The target was a prevent-host-death protein from Oxalobacteraceae, possibly a single domain of it, with this sequence: MQSVTIDTAKTLVGSATVTRAVVQCFDGRRWAIVLRGREEYVLRSKRENPKAYARVETALDELKGMGLRHAEIDFTKWTRDQGTLT

The starting design was a 94-residue minibinder: GPRLELVETDDEDDAILRLPGAPARIEVDIRNPRRPGVSGSDLRIRRDLDERTLALARILLRAIEEVARRAPSFSSPRALAEALARAFDEELAA

This is the structural model for those sequences.
């Protein structure tokens, strides 16, 4: 799966190359953003691939800031920890 | 106020909750045929990531945390859905 920085992700959203996203838990406690169009891209930062979010609501705020209108949250790999989602 | 409503499905291994509206703003899809827990839930924020939808999503996230704290699993997807709907109402009222 290809990885992209936030700046590239904004370009992909602005050009409608990606139109959807999934916020996925990847290690039981932390969340990653997967952007979807014809291809899939994982959001990265300079230091982390994938860019890791401790809270789902922060990831959702990021997606709103990119201009996306549709998001899903996938709890399949999440292990319970009080307070982690918010 | 808004309430999560259980949508009847043809598949007993599924349960769907919706926050009604036109179009539906939030949909929770629960698919786990054995002992469903919060870890099997899929939350969809449909159409617009506007401030009101995100505020309701935050309340839902607190409800999900509370249900997960209370029990690791449920006897059916419907039982989990009913617990989530009750917890959402409790969080909204707080």
């Amino acid at each position: 799966m290809q990885s992209v920085t936030i700046d590239t992700a904004k370009t992909l959203v602005g050009s409608a190359t990606v139109t959807r996203a999934v916020v996925q838990c990847f290690d039981g406690r932390r969340w990653a953003i997967v952007l979807r169009g014809r291809e899939e891209y994982v959001l990265r930062s300079k230091r982390e691939n994938p860019k890791a979010y401790a809270r789902v609501e922060t990831a959702l705020d990021e997606l709103k800031g990119m201009g996306l209108r549709h998001a899903e949250i996938d709890f399949t790999k999440w292990t319970r920890d009080q307070g982690t989602l918010t | 106020g808004p309430r999560l409503e259980l949508v009847e499905t043809d598949d007993e291994d599924d349960a769907i909750l919706r926050l009604p509206g036109a179009p539906a703003r939030i949909e929770v899809d629960i698919r786990n045929p054995r002992r469903p827990g919060v870890s099997g839930s899929d939350l969809r924020i449909r159409r617009d990531l506007d401030e009101r939808t995100l505020a309701l999503a935050r309340i839902l996230l607190r409800a999900i945390e509370e249900v997960a704290r209370r029990a690791p699993s449920f006897s059916s997807p419907r039982a989990l859905a009913e617990a989530l709907a009750r917890a959402f109402d409790e969080e909204l009222a707080a």

The site on the target centred on a strand running from H70 to D74. Beside it lay a helical surface that mixed nonpolar V56, L60 and L63 with charged E57, D61 and K64, joined to the strand through L68 and R69. Beyond the strand, a stretch made mostly of loop presented F75, T76, W78, R80 and G83 to T86.

The starting binder met this site with its third strand, its first helix and nearby loops. It served as the first reference, meaning the best design so far, from which each variant was made and against which it was judged. All structures and outcomes described here were computed, and none of the binders was made or tested in a laboratory.

The first variant, R62->Y, replaced a helix arginine that only grazed target T86. The modelled interface deteriorated sharply, and the binder could no longer be placed on the target with confidence. So slight an original contact did not explain a loss of this size.

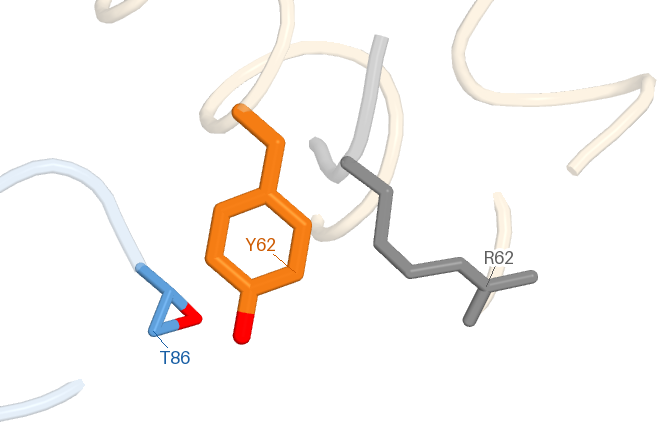
R62->Y beside target T86, with the old side chain in gray, the new one in orange and the target in blue. Throughout, dashed lines are the polar contacts of just the one model drawn; the text counts only contacts that most of the models share.

L54->V shortened a helix leucine that rested against target K64. This variant was expected to be a much weaker binder, and no reliable bound arrangement emerged. Valine has less reach than leucine and branches at the beta carbon, which suits helices less well, and either property could have contributed.

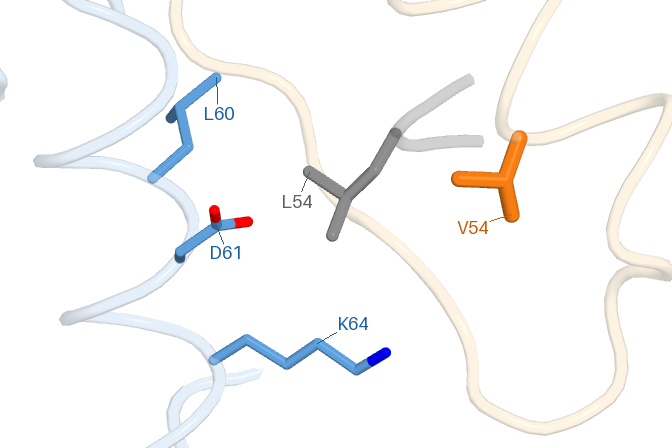
L54->V laid onto the earlier design's pose, with target L60, D61 and K64.

One helical turn earlier, E51->D kept the negative charge of a residue that formed a salt bridge with target K64. The mutation was expected to hurt badly, leaving the binder's position uncertain. Aspartate is shorter by one methylene group, so its carboxylate may have been unable to meet the lysine in the same geometry.

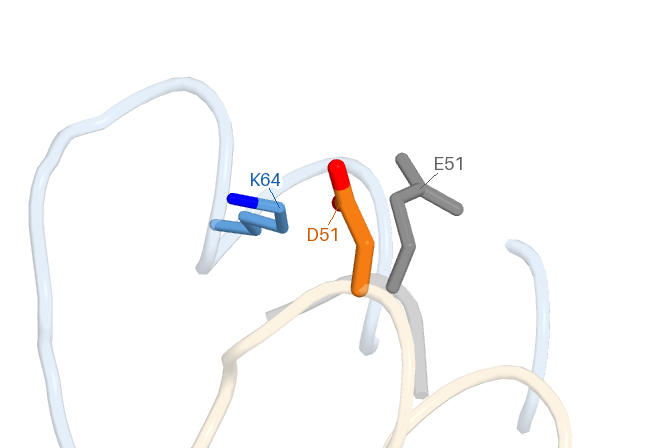
E51->D and target K64.

In the loop before the binder's third strand, S39->T added a methyl group to a serine that hydrogen-bonded to the backbone of target W78. The modelled interface deteriorated greatly. There was no dependable complex to inspect, but the branched side chain may have made it harder to aim the hydroxyl at that backbone.

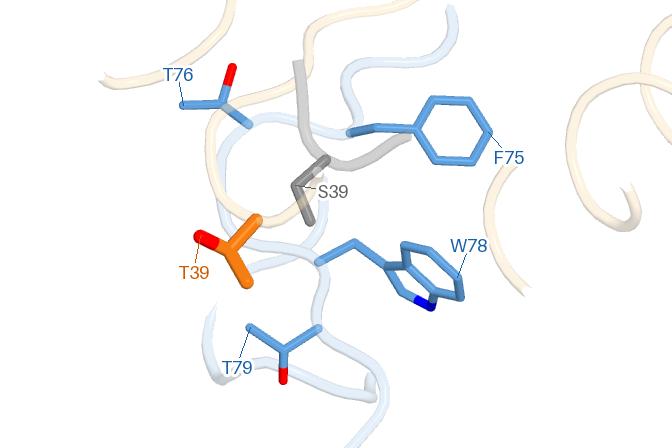
S39->T with target F75, T76, W78 and T79.

D42->R reversed the charge at a third-strand position that had no persistent contact with the target. The result was expected to be a much stronger binder and became the reference. The arginine lay against target E72 and D74 and formed salt bridges with both, suggesting that attraction had replaced repulsion beside this acidic pair. Elsewhere, binder V38 and L61 gained contact with target F75, and binder R62 with target T86, although binder S39 lost its hydrogen bond to target W78.

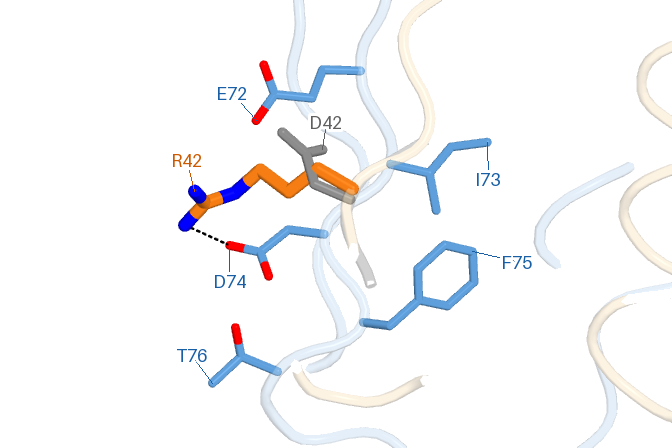
D42->R alongside target E72, I73, D74, F75 and T76.

With R42 carried forward, L54->I exchanged the helix leucine, which now touched both L60 and K64 of the target, for its isomer. This was expected to hurt considerably. Isoleucine kept the contact with target K64 but not with L60. Together with the valine variant, this suggested that hydrophobicity alone was insufficient and that the shape of leucine mattered.

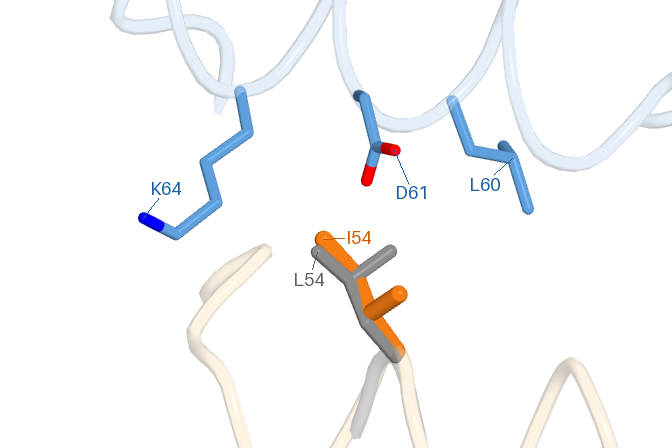
L54->I with target L60, D61 and K64.

S41->E placed an acid on the third strand, where serine had made only glancing contact with target I73 and F75. A large deterioration of the modelled interface followed. The glutamate merely brushed target F75 and T76, while binder V38 lost contact with target F75 and binder I45 with target L60. A charge without a partner was probably ill suited to these largely nonpolar surroundings.

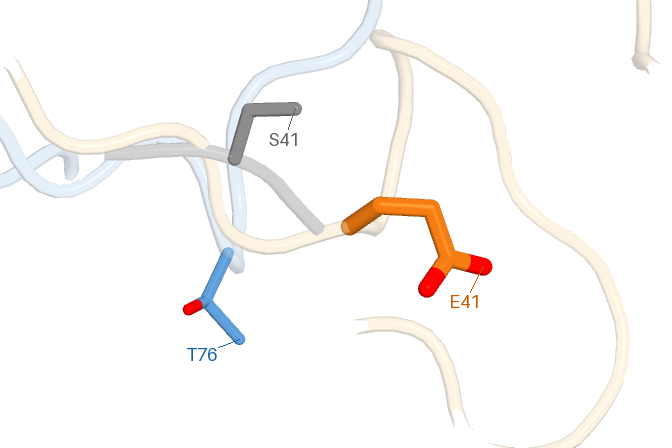
S41->E near target T76, with the old binder laid onto the new pose.

P20->V altered a binder loop residue that had no lasting contact with the target. Predicted binding was essentially unchanged, and the reference was retained. Valine likewise stayed clear of the target, and the loss of the contact between binder I45 and target L60 carried no evident cost here.

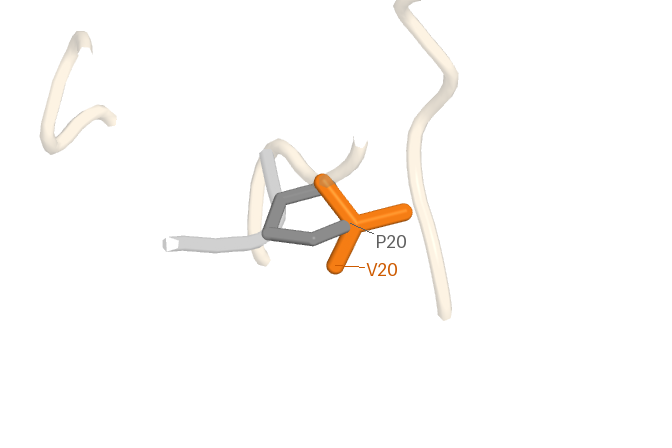
P20->V, with no target residue near enough to be drawn.

On the binder helix, R69->Q removed a positive charge that lay at the edge of contact with target R80. The mutation was expected neither to help nor to hurt and was not kept. Glutamine touched that arginine just as lightly, and binder E65 lost its hydrogen bond to target T86. Any repulsion between the two arginines had apparently mattered little.

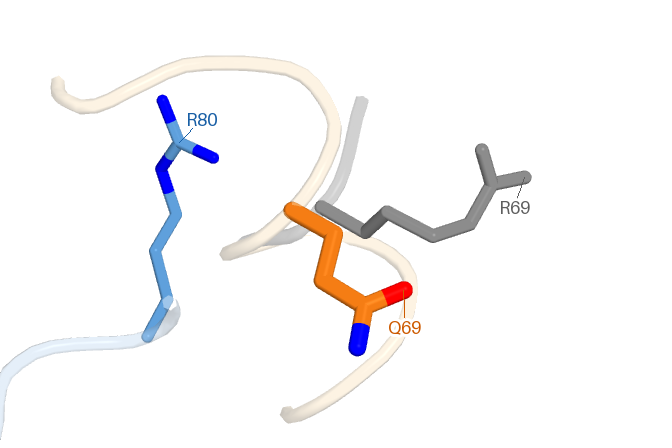
Binder R69->Q beside target R80.

L43->I changed a strand residue whose backbone hydrogen-bonded to that of target I73 and whose side chain met target I73 and F75. The modelled interface held roughly level, so the reference stood. Isoleucine preserved all these interactions, although binder L61 lost contact with target F75 and T86. Strands accommodate beta-branched residues well, which may explain why this exchange was tolerated here but not at binder position 54.

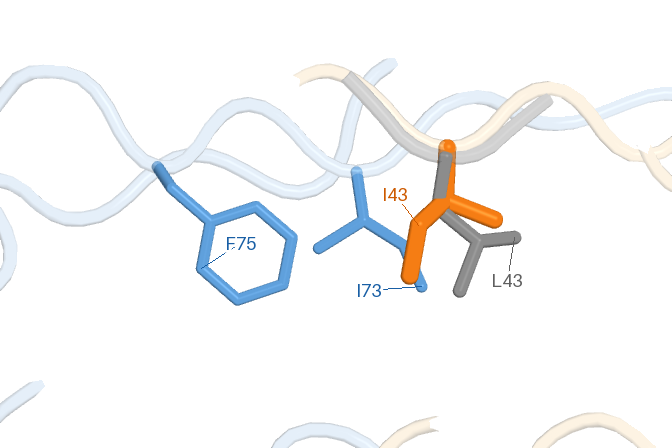
L43->I against target I73 and F75.

I30->G removed the side chain from a residue in the binder's second strand that did not consistently touch the target. The variant was expected to be a far weaker binder. Glycine made no steady contact either, and binder L49 parted from target L68. The effect was presumably indirect, since replacing a bulky nonpolar residue with flexible glycine could loosen the fold that supports the interface.

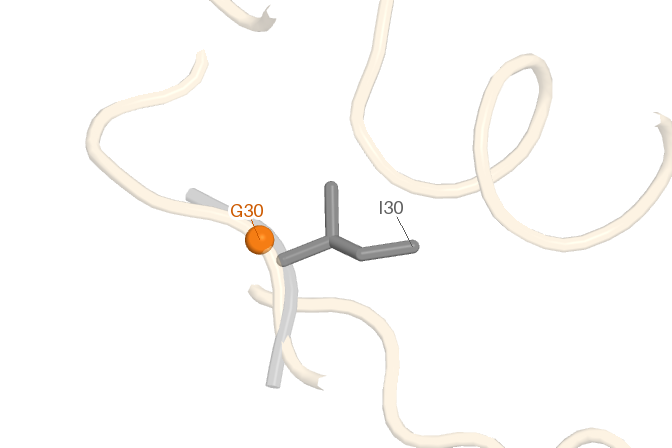
I30->G, with no target residue within drawing range.

I64->P substituted a helix residue that nestled against target F75 and L85. The modelled interface deteriorated severely, to the point that no trustworthy placement was found. Proline lacks the amide hydrogen needed for helical hydrogen bonding, so it probably distorted the helix as well as removing a well-placed hydrophobic side chain.

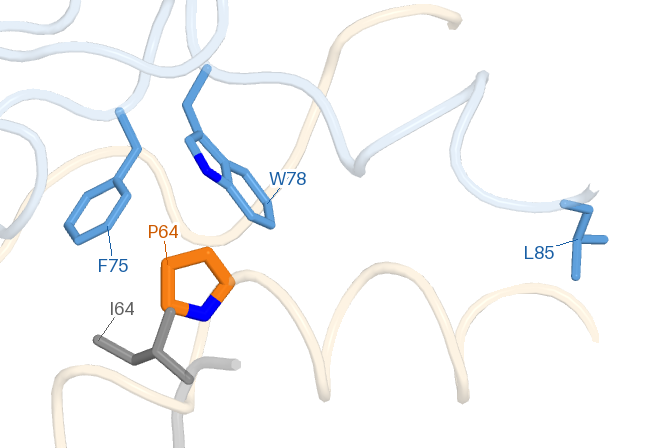
I64->P with target F75, W78 and L85.

Next along the helix, E65->I replaced a glutamate that contacted target W78, T84 and L85 and hydrogen-bonded to target T86 and the L85 backbone. It was expected to hurt greatly. Of those interactions, isoleucine kept only nonpolar contact with target L85. Binder V38 and L43 also lost contact with target F75, although binder S41 gained a backbone hydrogen bond to it. The glutamate's reach and polar tip had likely helped secure the end of the target chain.

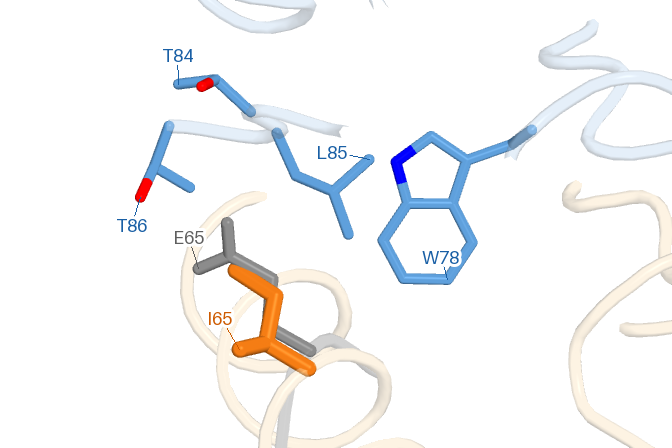
E65->I among target W78, T84, L85 and T86.

L54->H put a polar ring in place of the leucine lying against target L60 and K64. A much weaker binder was expected. Histidine gave up both contacts for a hydrogen bond to target D61, and binder S41 gained a backbone bond to target F75. Meanwhile, binder L49 lost contact with target L68, and binder L61 with target F75 and L85. The added hydrogen bonds apparently could not repay the lost nonpolar packing.

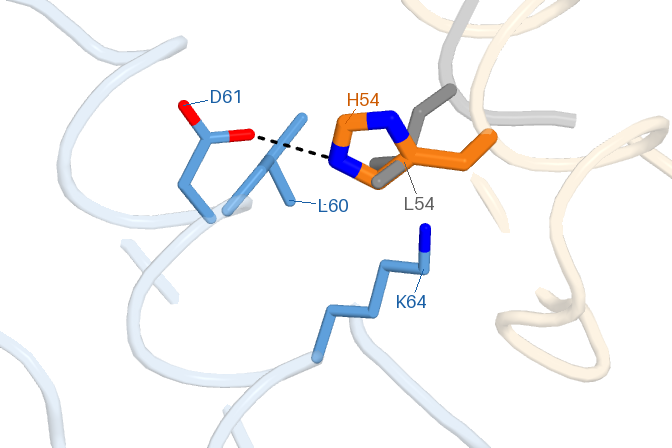
L54->H with target L60, D61 and K64.

S41->V introduced a small hydrophobic side chain where the strand serine skimmed target I73 and F75. The modelled interface improved, and this variant became the reference. Valine settled against target F75 and formed a backbone hydrogen bond with it. Binder R42 gained a hydrogen bond to target T76, as did the backbone of binder L49 to target K64. In exchange, binder V38 and L43 lost contact with target F75, and binder R58 lost its salt bridge to target E57. Unlike glutamate, valine probably suited both the strand geometry and the neighbouring aromatic ring.

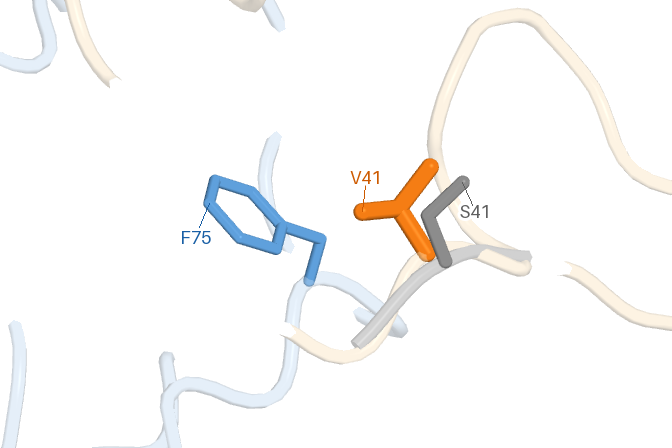
S41->V beside target F75.

In the reference carrying V41 and R42, L43->W enlarged a residue that touched target I73 and paired with its backbone. The mutation was expected to hurt substantially. Tryptophan kept those interactions and reached target F75, while binder R58 regained its salt bridge to target E57 and binder L61 met target E57 and T86. However, hydrogen bonds were lost from binder R42 to target T76, and from the backbones of binder R46 and L49 to target H70 and K64, respectively. The bulky ring may have shifted the binder in a way that the leucine-sized isoleucine had not.

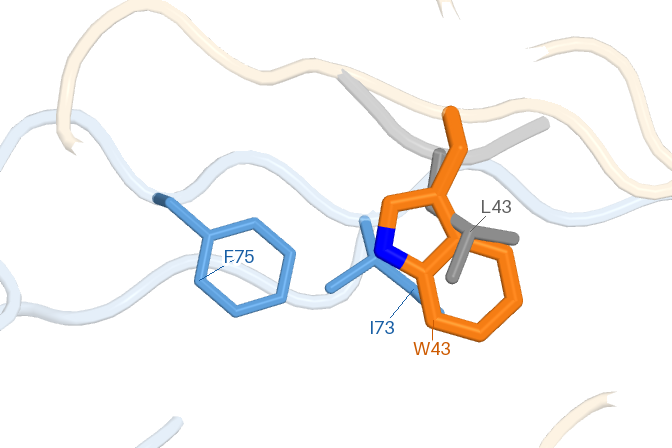
L43->W against target I73 and F75.

The best design overall was S41->V + D42->R, which had a confidently modelled interface and was expected to be a much stronger binder than the start. Its sequence was: GPRLELVETDDEDDAILRLPGAPARIEVDIRNPRRPGVSGVRLRIRRDLDERTLALARILLRAIEEVARRAPSFSSPRALAEALARAFDEELAA

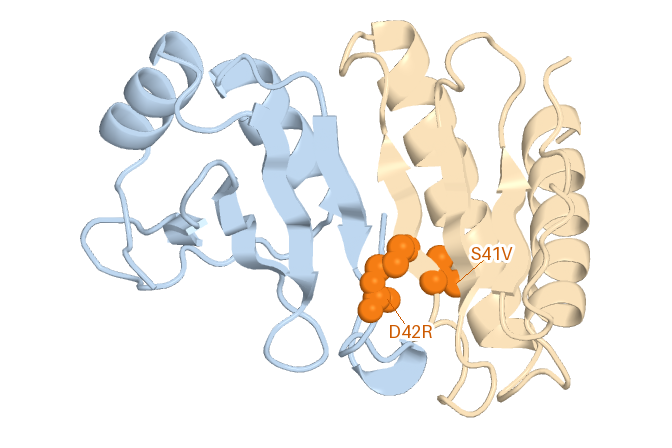
The whole final complex, with the target in pale blue, the binder in pale orange and the side chains changed by S41->V + D42->R as orange spheres.

Taken together, the predictions favored a binder strand paired with the target backbone, with binder V41, L43 and I45 hydrogen-bonded to target F75, I73 and A71, respectively. On that binder strand they preferred a small nonpolar residue at 41, leucine or isoleucine at 43, and arginine at 42 facing target E72 and D74, alongside the salt bridge from binder R44 to target E72.

Against the target's helical surface, the predictions favored leucine at binder position 54 and glutamate over aspartate at 51, although the latter comparison was made only in the starting design. Binder L49, L61, I64 and A68 supplied further nonpolar contacts, and glutamate at 65 provided hydrogen bonds to target L85 and T86. The changes to avoid in the binder, by these predictions, were acids at 41 or 42, a large aromatic at 43, beta-branched or polar replacements at 54, proline at 64, isoleucine at 65 and glycine in the supporting strand at 30, along with threonine at 39 and tyrosine at 62 in the starting background.